# Shaping a nanobody against a bacterial DUF4265 protein

Our target is a bacterial DUF4265 domain-containing protein: MDEETIIDIKMYVPEEASTGTYQVIKVSEHRYKLTNNDPFSEILTYGTTIEVLPEKKDNGALVFKKVYAESDYNLVVINLPISLNETEMRVVGQMIIDEGGYWEVIFGGMGYVNLPKTSTLNVITELNKLTKAKQEN

We start from this nanobody, numbered sequentially along its chain: QVQLVESGGGLVQPGGSLRLSCVASGFTVSSYSMNWFRQAPGKEREFVAGVFSGKDKAYYADSVKGRFTVSRDDAKNTVYLQMNSLKPEDTGVYYCKRDWGRFEGGLWGQGTQVTVSS

Predicted complex (target, then binder):
């Protein structure tokens, strides 16, 4: 089957009274699955499927209607130490990938980690192990 | 291939203004959270301001709120930091940083010096 294509959509969210650009995969005519996290929303998270209205705003933006399907992932937001280097980030990132998860960093230090609801990985514990190793050496 | 280049730093008197630019190549800035950090002499790098991908919403360190404005021009693939009412405490090297997204590595620019002195 064809690979899913990540696209940007312009969408007005009535609850926010604002329009933003969102990274999504189109699922069907009026439904999109989010492929990243919105740090200003508790509902627009990685893996959430949304439905939009058939009618666009006058400026061409889609209009958020409702969550069509909740995400299959749990979101944990964690503060990343500024001292964590690229190699260490790749180690933690690989653990998340190996669990079937997704992660990104927002605003220079907030780690948004999406893990399958069945996962028992504790990212904070793994980050603490890396920090302890640096301090002891 | 993938890089961030800062410019616009310099020497300015207290109360003055500067506008920093961060030009990105090899990737699209609108797809990432883009940030400014600074490092004063003898101190650790600290977060200054950031802008979220796809929205004109920004987050600021308490020490710069009301004085600094971060913004983004997607057509020019550039991030800006407008610094007003500058204080000697704002002196340092200012870095542009792309945060990690979709497991692509984070990226730092090389920095631009800002000196606030009478």
């Amino acid at each position: 089957m064809d690979e899913e294509t990540i696209i940007d959509i312009k969408m007005y969210v009535p609850e926010e009274a604002s329009t933003g650009t969102y990274q999504v995969i189109k699922v069907s005519e009026h439904r999109y699955k989010l492929t990243n996290n919105d740090p200003f929303s508790e509902i627009l998270t990685y893996g959430t499927t949304i439905e939009v209205l058939p009618e666009k705003k006058d400026n061409g933006a889609l209009v958020f209607k409702k969550v069509y399907a909740e995400s299959d992932y749990n979101l944990v937001v964690i503060n990343l130490p500024i001292s964590l280097n690229e190699t260490e980030m790749r180690v933690v990132g690989q653990m998340i990938i190996d669990e079937g998860g997704y992660w990104e960093v927002i605003f220079g230090g907030m780690g948004y980690v999406n893990l399958p609801k069945t996962s028992t990985l504790n990212v904070i514990t793994e980050l603490n192990k890396l920090t302890k190793a640096k301090q002891e050496n | 291939q993938v890089q961030l280049v800062e410019s616009g730093g310099g020497l300015v008197q207290p109360g003055g203004s500067l506008r920093l630019s961060c030009v990105a190549s090899g990737f699209t800035v609108s797809s990432y959270s883009m940030n400014w950090f600074r490092q004063a002499p003898g101190k650790e790098r600290e977060f200054v301001a950031g802008v979220f991908s796809g929205k004109d919403k920004a987050y600021y360190a308490d020490s710069v709120k009301g004085r600094f404005t971060v913004s983004r021009d997607d057509a020019k693939n550039t991030v800006y930091l407008q610094m007003n009412s500058l204080k000697p405490e704002d002196t340092g090297v200012y870095y542009c940083k792309r945060d990690w997204g979709r497991f692509e590595g984070g990226l730092w620019g090389q920095g631009t010096q800002v000196t606030v002195s009478s």

Every structure and every effect on binding we discuss comes from a prediction model, with nothing measured at the bench.

## Step 1: Arg102→Ser

We begin in the binder's CDR3, where Arg102 lies against the target's Ile6 and Tyr102 and hydrogen-bonds to its Thr35 backbone. The calculation favors serine, and this becomes the parent sequence.

Serine keeps the Tyr102 contact and bonds to the backbone of target Trp103, through both its side chain and its main chain. The binder's Gly101 and Glu104 also gain backbone bonds to target Arg90. A small residue probably lets the loop settle along the target's strand.

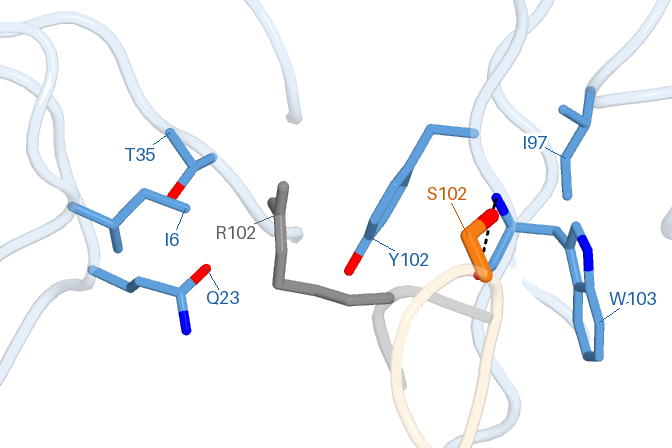
Arg102→Ser near target Ile6, Thr35, Tyr102 and Trp103, with the old side chain gray, the new one orange and the target's residues blue. The close-ups each come from a single predicted structure, whose polar contacts are dashed; some don't hold up in repeat predictions, and the text doesn't count them.

## Step 2: Gly50→Tyr and Gly101→Met

Now take two binder glycines. Gly50 in CDR2 grazes target Phe107, and Gly101 in CDR3 makes that backbone bond to Arg90.

The pair is strongly disfavored, and the parent stays. The model cannot place this binder reliably. Either site may lack room, but we cannot tell which.

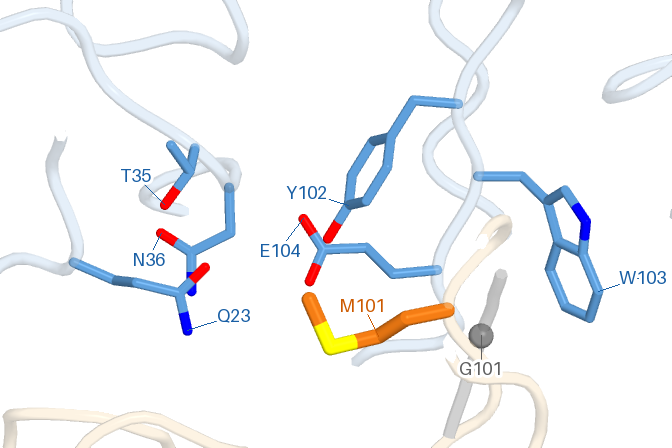
Gly101→Met, shown with target Tyr102, Trp103 and Glu104.

## Step 3: Ser33→Gly and Ser102→Lys

Ser33, in the binder's CDR1, brushes target Ile106, while Ser102 bonds to the target's Trp103 backbone.

This variant is heavily disfavored too, so we set it aside. No trustworthy complex emerges. Lysine removes the hydroxyl that bonded to the strand, which may matter, though the glycine could also contribute.

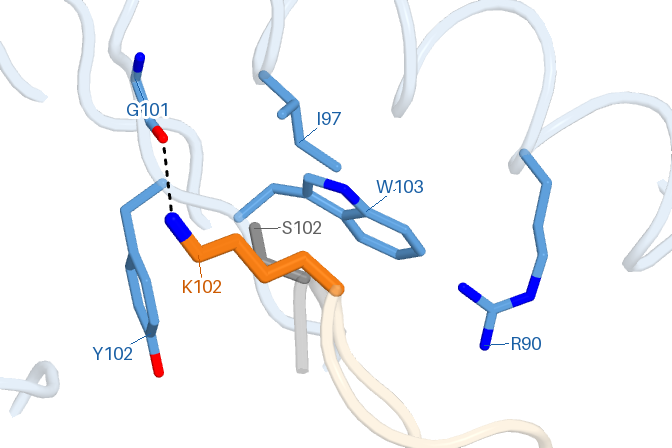
Ser102→Lys, shown with target Arg90, Tyr102 and Trp103.

## Step 4: Gly101→Trp and Ser102→Trp

What about neighboring tryptophans in CDR3, replacing the residues that bond to target Arg90 and Trp103? The calculation disfavors them, and we keep the parent.

Trp101 hydrogen-bonds to target Tyr102, and Trp102 preserves the main-chain pairing with Trp103. But the serine hydroxyl is gone, as are the bonds from binder positions 101 and 104 to Arg90. The combined bulk plausibly shifts the loop.

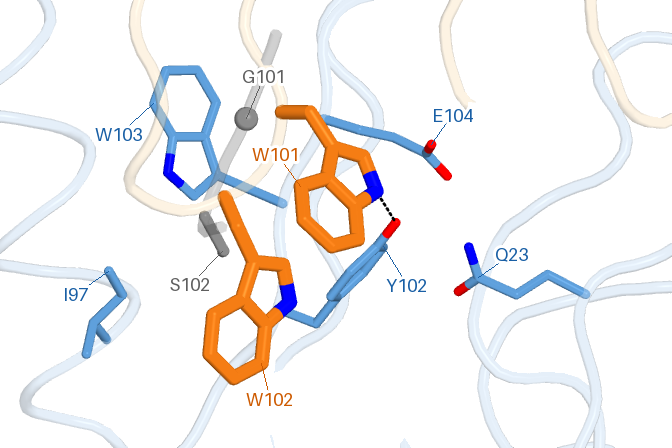
Gly101→Trp and Ser102→Trp, with target Ile97, Tyr102, Trp103 and Glu104.

## Step 5: Phe103→Tyr

One position along CDR3, Phe103 rests against target Tyr102. The calculation is indifferent to tyrosine, which is not carried forward.

The ring keeps its contact, and the added hydroxyl finds no partner on the target. Elsewhere, binder Lys55 loses its hydrogen bond to target Tyr22, without evident cost.

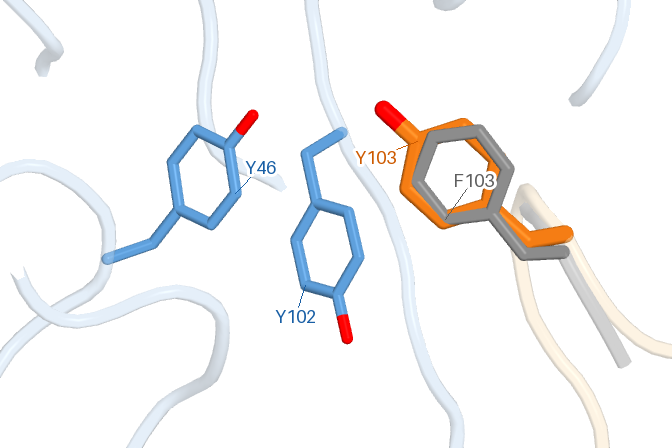
Phe103→Tyr beside target Tyr46 and Tyr102.

## Step 6: Gly101→Pro

Back to Gly101 and its backbone bond to target Arg90, this time with a single substitution. Proline is disfavored, leaving the parent in place.

The bond disappears, and proline only skims the target's Trp103 and Glu104. Since methionine and tryptophan also appeared in disfavored variants, this position may need glycine's small size or backbone freedom.

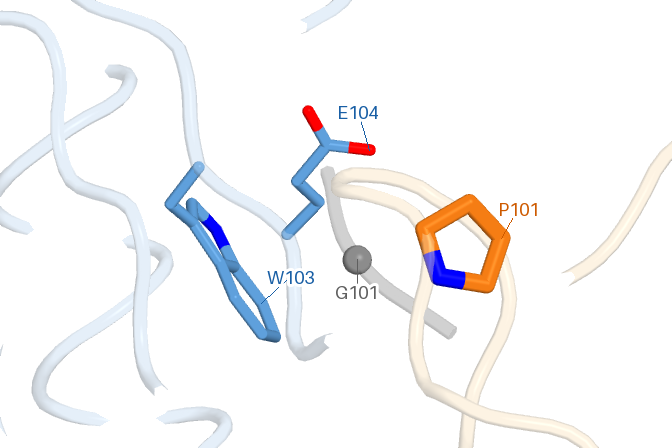
Gly101→Pro beside target Trp103 and Glu104.

## Step 7: Ser33→Leu

Here leucine replaces the CDR1 serine that lightly meets target Ile106. The calculation disfavors it by a wide margin, and we drop it.

Notice that leucine does make hydrophobic contact with the target's Ile106 and Phe107. Those contacts don't explain the result, though crowding is a possibility.

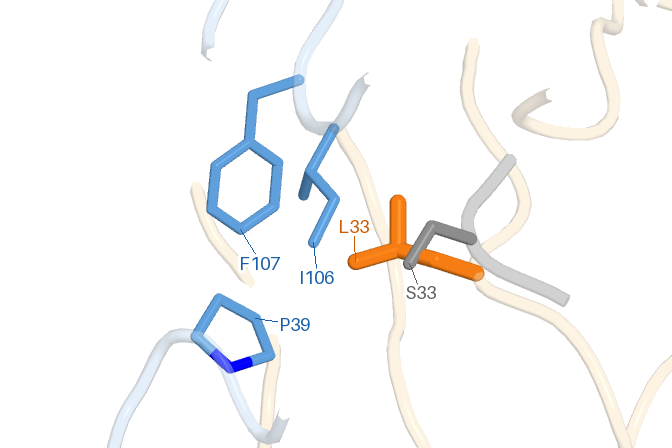
Ser33→Leu, with target Pro39, Ile106 and Phe107.

## Step 8: Asp99→Trp

Asp99 in CDR3 sits against the target's Val105 and Ile106 and hydrogen-bonds to its Phe107 backbone. Tryptophan is sharply disfavored, so aspartate remains.

The model finds no dependable docking. Although the neighbors are hydrophobic, the target's backbone probably calls for a compact hydrogen-bond acceptor, which tryptophan is not.

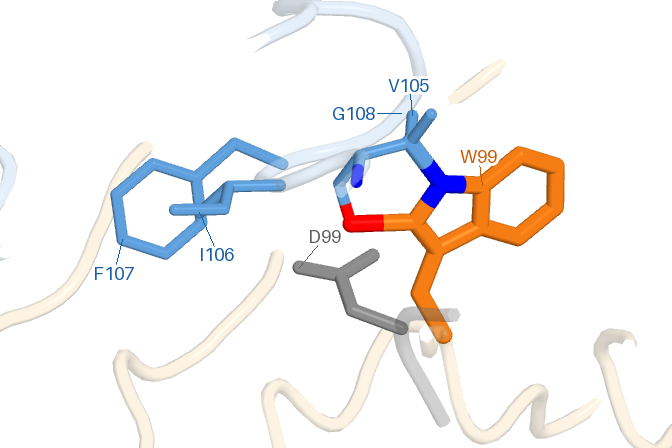
Asp99→Trp, with target Val105, Ile106, Phe107 and Gly108.

## Step 9: Gly50→Val

Next we change only Gly50, the CDR2 residue at the edge of target Phe107. Valine is strongly disfavored and goes no further.

Again the binder's placement is uncertain. Even a modest side chain may take up space that Phe107 needs, which would also fit the tyrosine variant in step 2.

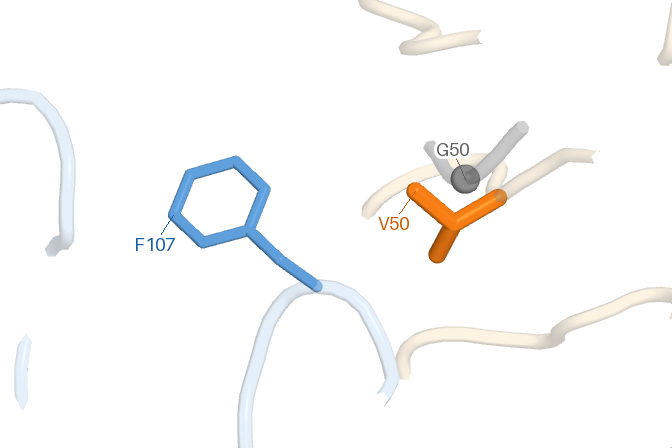
Gly50→Val beside target Phe107.

## Step 10: Phe52→Tyr and Phe103→Arg

In CDR2, Phe52 contacts the target's Asp38, Pro39, Phe40 and Phe107. In CDR3, Phe103 leans on target Tyr102. Together, the substitutions are favored, giving us a new parent sequence.

Tyr52 hydrogen-bonds to the target's Asn36 and Glu104 while lying against Pro39, Ile106 and Phe107. Arg103 keeps the Tyr102 contact, reaches Ile6, and bonds to Gln23 and the Thr35 backbone, recovering much of what the original Arg102 touched. Both seem to add polar partners while retaining nonpolar contact, but we cannot divide the credit.

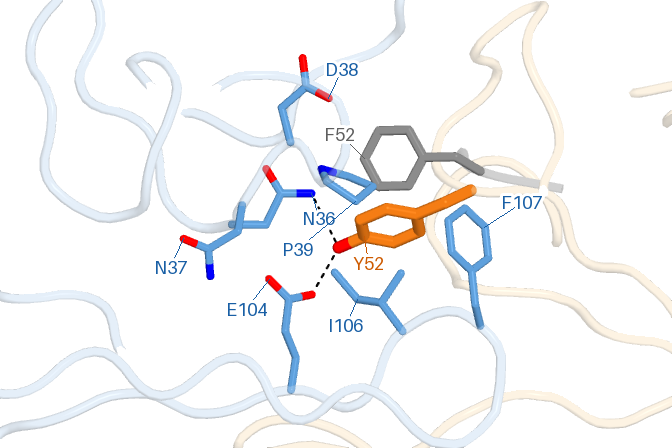
Phe52→Tyr, with target Asn36, Pro39, Glu104, Ile106 and Phe107.

## Step 11: Lys55→Arg and Gly106→Ala

Lys55 in CDR2 forms salt bridges with the target's Glu16 and Asp38 and bonds to Tyr22. Gly106 in CDR3 makes a backbone bond to target Glu86. The calculation shows no real preference, so the parent stands.

Arginine preserves those lysine interactions and adds a bond to target Ser18, while alanine loses the Glu86 bond. Either positive residue seems to suit this acidic patch, although a gain and a loss could be cancelling.

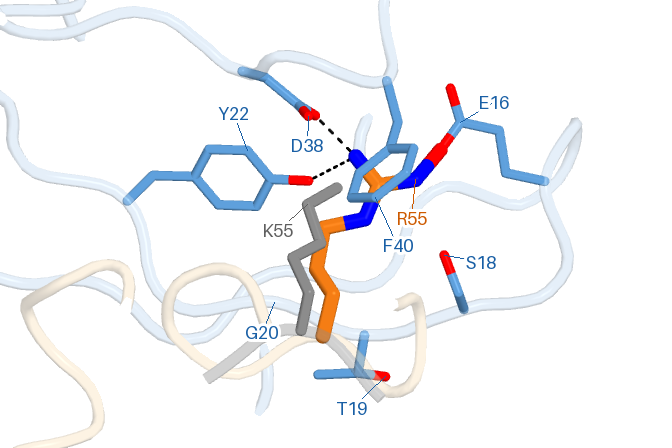
Lys55→Arg, with target Glu16, Ser18, Tyr22, Asp38 and Phe40.

## Step 12: Trp100→Arg

Trp100 in CDR3 covers the target's Glu86, Met89 and Val105, and pairs with Val105 backbone to backbone. Arginine comes out about level, and we retain tryptophan.

The pairing and the Met89 contact survive, and a salt bridge to Glu86 appears. Meanwhile, the binder's Gly101 and Glu104 lose their bonds to target Arg90, so this looks like an even trade.

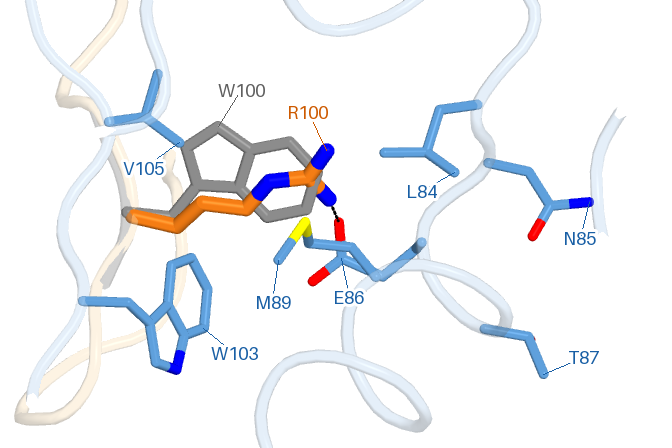
Trp100→Arg, with target Glu86, Met89, Trp103 and Val105.

## Step 13: Gly105→Asn

Gly105 in CDR3 makes only glancing contact with the target's helical Glu86 and Arg90. Asparagine is neither favored nor disfavored, and the parent is unchanged.

It gains a hydrogen bond to Arg90, but binder Tyr52 exchanges its bonds to target Asn36 and Glu104 for other contacts. This position apparently has room for a side chain without needing one.

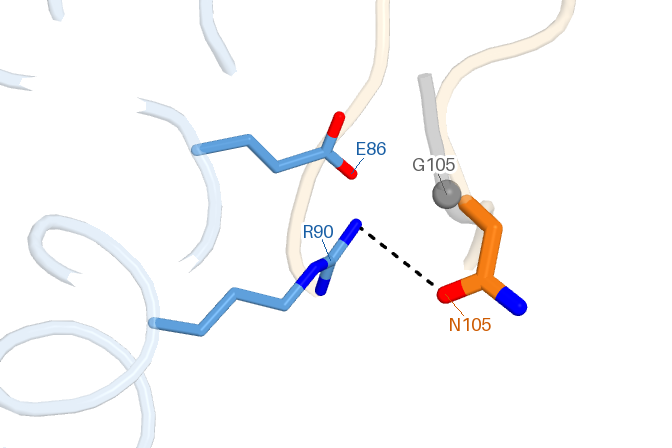
Gly105→Asn beside target Glu86 and Arg90.

## Step 14: Ser31→Arg and Asn35→Gly

Now consider CDR1. Ser31 hydrogen-bonds to target Asp8 and, through its backbone, to Gln23, while Asn35 touches target Phe107. The calculation strongly favors this pair, and we adopt it as the parent sequence.

Arg31 makes a salt bridge with Asp8 and lies along Gln23, keeping the backbone bond. Gly35 has no lasting target contact, but the binder's framework Phe47 now reaches target Gly108. Charge pairing may help, and so may extra room around Phe107, but neither substitution is tested alone.

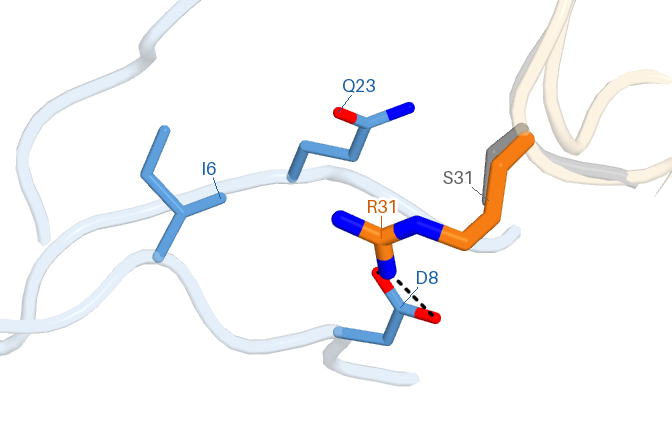
Ser31→Arg, with target Ile6, Asp8 and Gln23.

## Step 15: Gly50→Tyr and Ala58→Val

In CDR2, Gly50 and Ala58 have only faint contact with the target's Phe107 and Phe40, respectively. Enlarging both is heavily disfavored, and the parent holds.

Tyr50 meets Phe107 and bonds to the target's Gly108 backbone, while Val58 makes no steady contact. However, the binder's framework Phe37 loses Gly108, and its Phe47 loses Phe107. Tyrosine probably displaces that loop from the framework, consistent with the other variants at position 50, though Val58 may share responsibility.

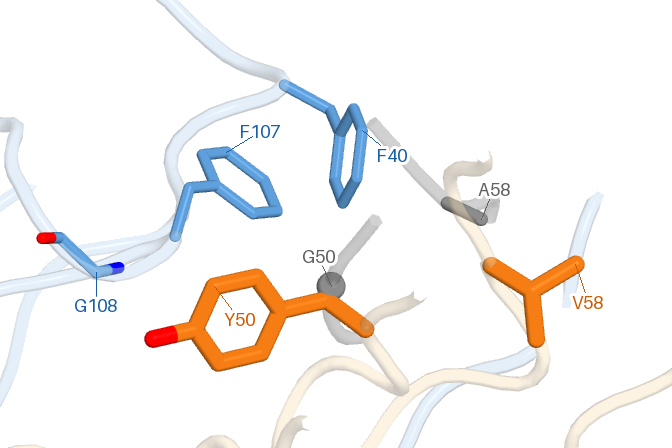
Gly50→Tyr and Ala58→Val, with target Phe40, Phe107 and Gly108.

## Step 16: Ser102→Tyr

We return to Ser102 in CDR3, which touches target Tyr102 and hydrogen-bonds to Trp103. Tyrosine is disfavored by a large margin, so serine stays.

The ring reaches the target's Ile97, Tyr102 and Trp103, and the main-chain pairing persists. Yet serine's side-chain bonding is lost, and binder Tyr52 loses contacts with target Asn36 and Asn37. Taken with the arginine, lysine and tryptophan variants, this suggests that a short hydroxyl side chain fits best.

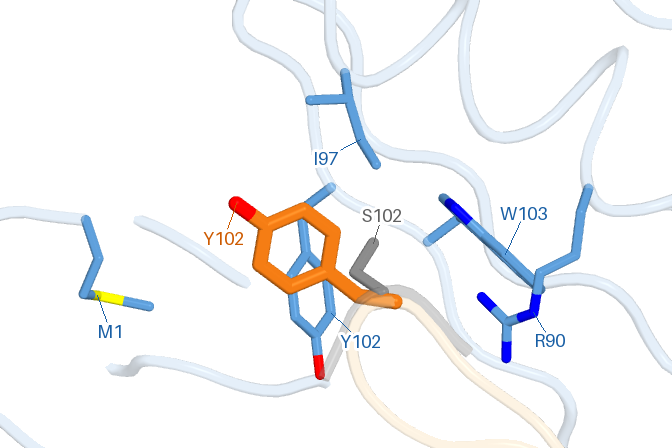
Ser102→Tyr, with target Arg90, Ile97, Tyr102 and Trp103.

## What this target wants

The best design is the parent from step 14, carrying Ser31→Arg, Asn35→Gly, Phe52→Tyr, Arg102→Ser and Phe103→Arg. The calculation strongly favors it over the start and models its interface confidently.

Here is its sequence: QVQLVESGGGLVQPGGSLRLSCVASGFTVSRYSMGWFRQAPGKEREFVAGVYSGKDKAYYADSVKGRFTVSRDDAKNTVYLQMNSLKPEDTGVYYCKRDWGSREGGLWGQGTQVTVSS

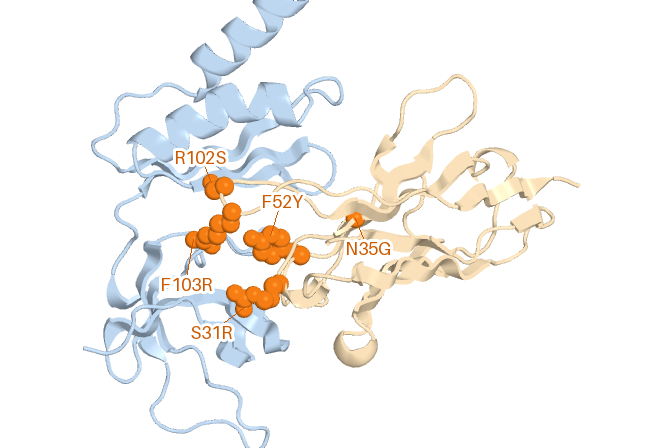
The whole final complex, with the target pale blue, the binder pale orange and the side chains that differ from the start as orange spheres.

The predictions favor a CDR3 that follows the target's strand from Trp103 to Val105. That means a compact acceptor, Asp99, facing the Phe107 backbone, tryptophan or arginine at 100, glycine at 101 near Arg90, and serine at 102.

Around that core, they favor positive side chains facing acidic ones: the binder's Arg31 opposite Asp8, and lysine or arginine at 55 opposite Glu16 and Asp38. Binder Tyr52 and Arg103 supply hydrogen bonds along with nonpolar contact. Remember that their support comes from a paired substitution, as does that for Arg31 and Gly35.

Finally, the predictions favor leaving space for the target's Phe107–Gly108 loop against the binder's Phe37, Phe47 and Tyr59. Keep Ser33, Gly35 and Gly50 small, and avoid bulk at binder positions 99, 101 and 102, even where a larger side chain offers new contacts.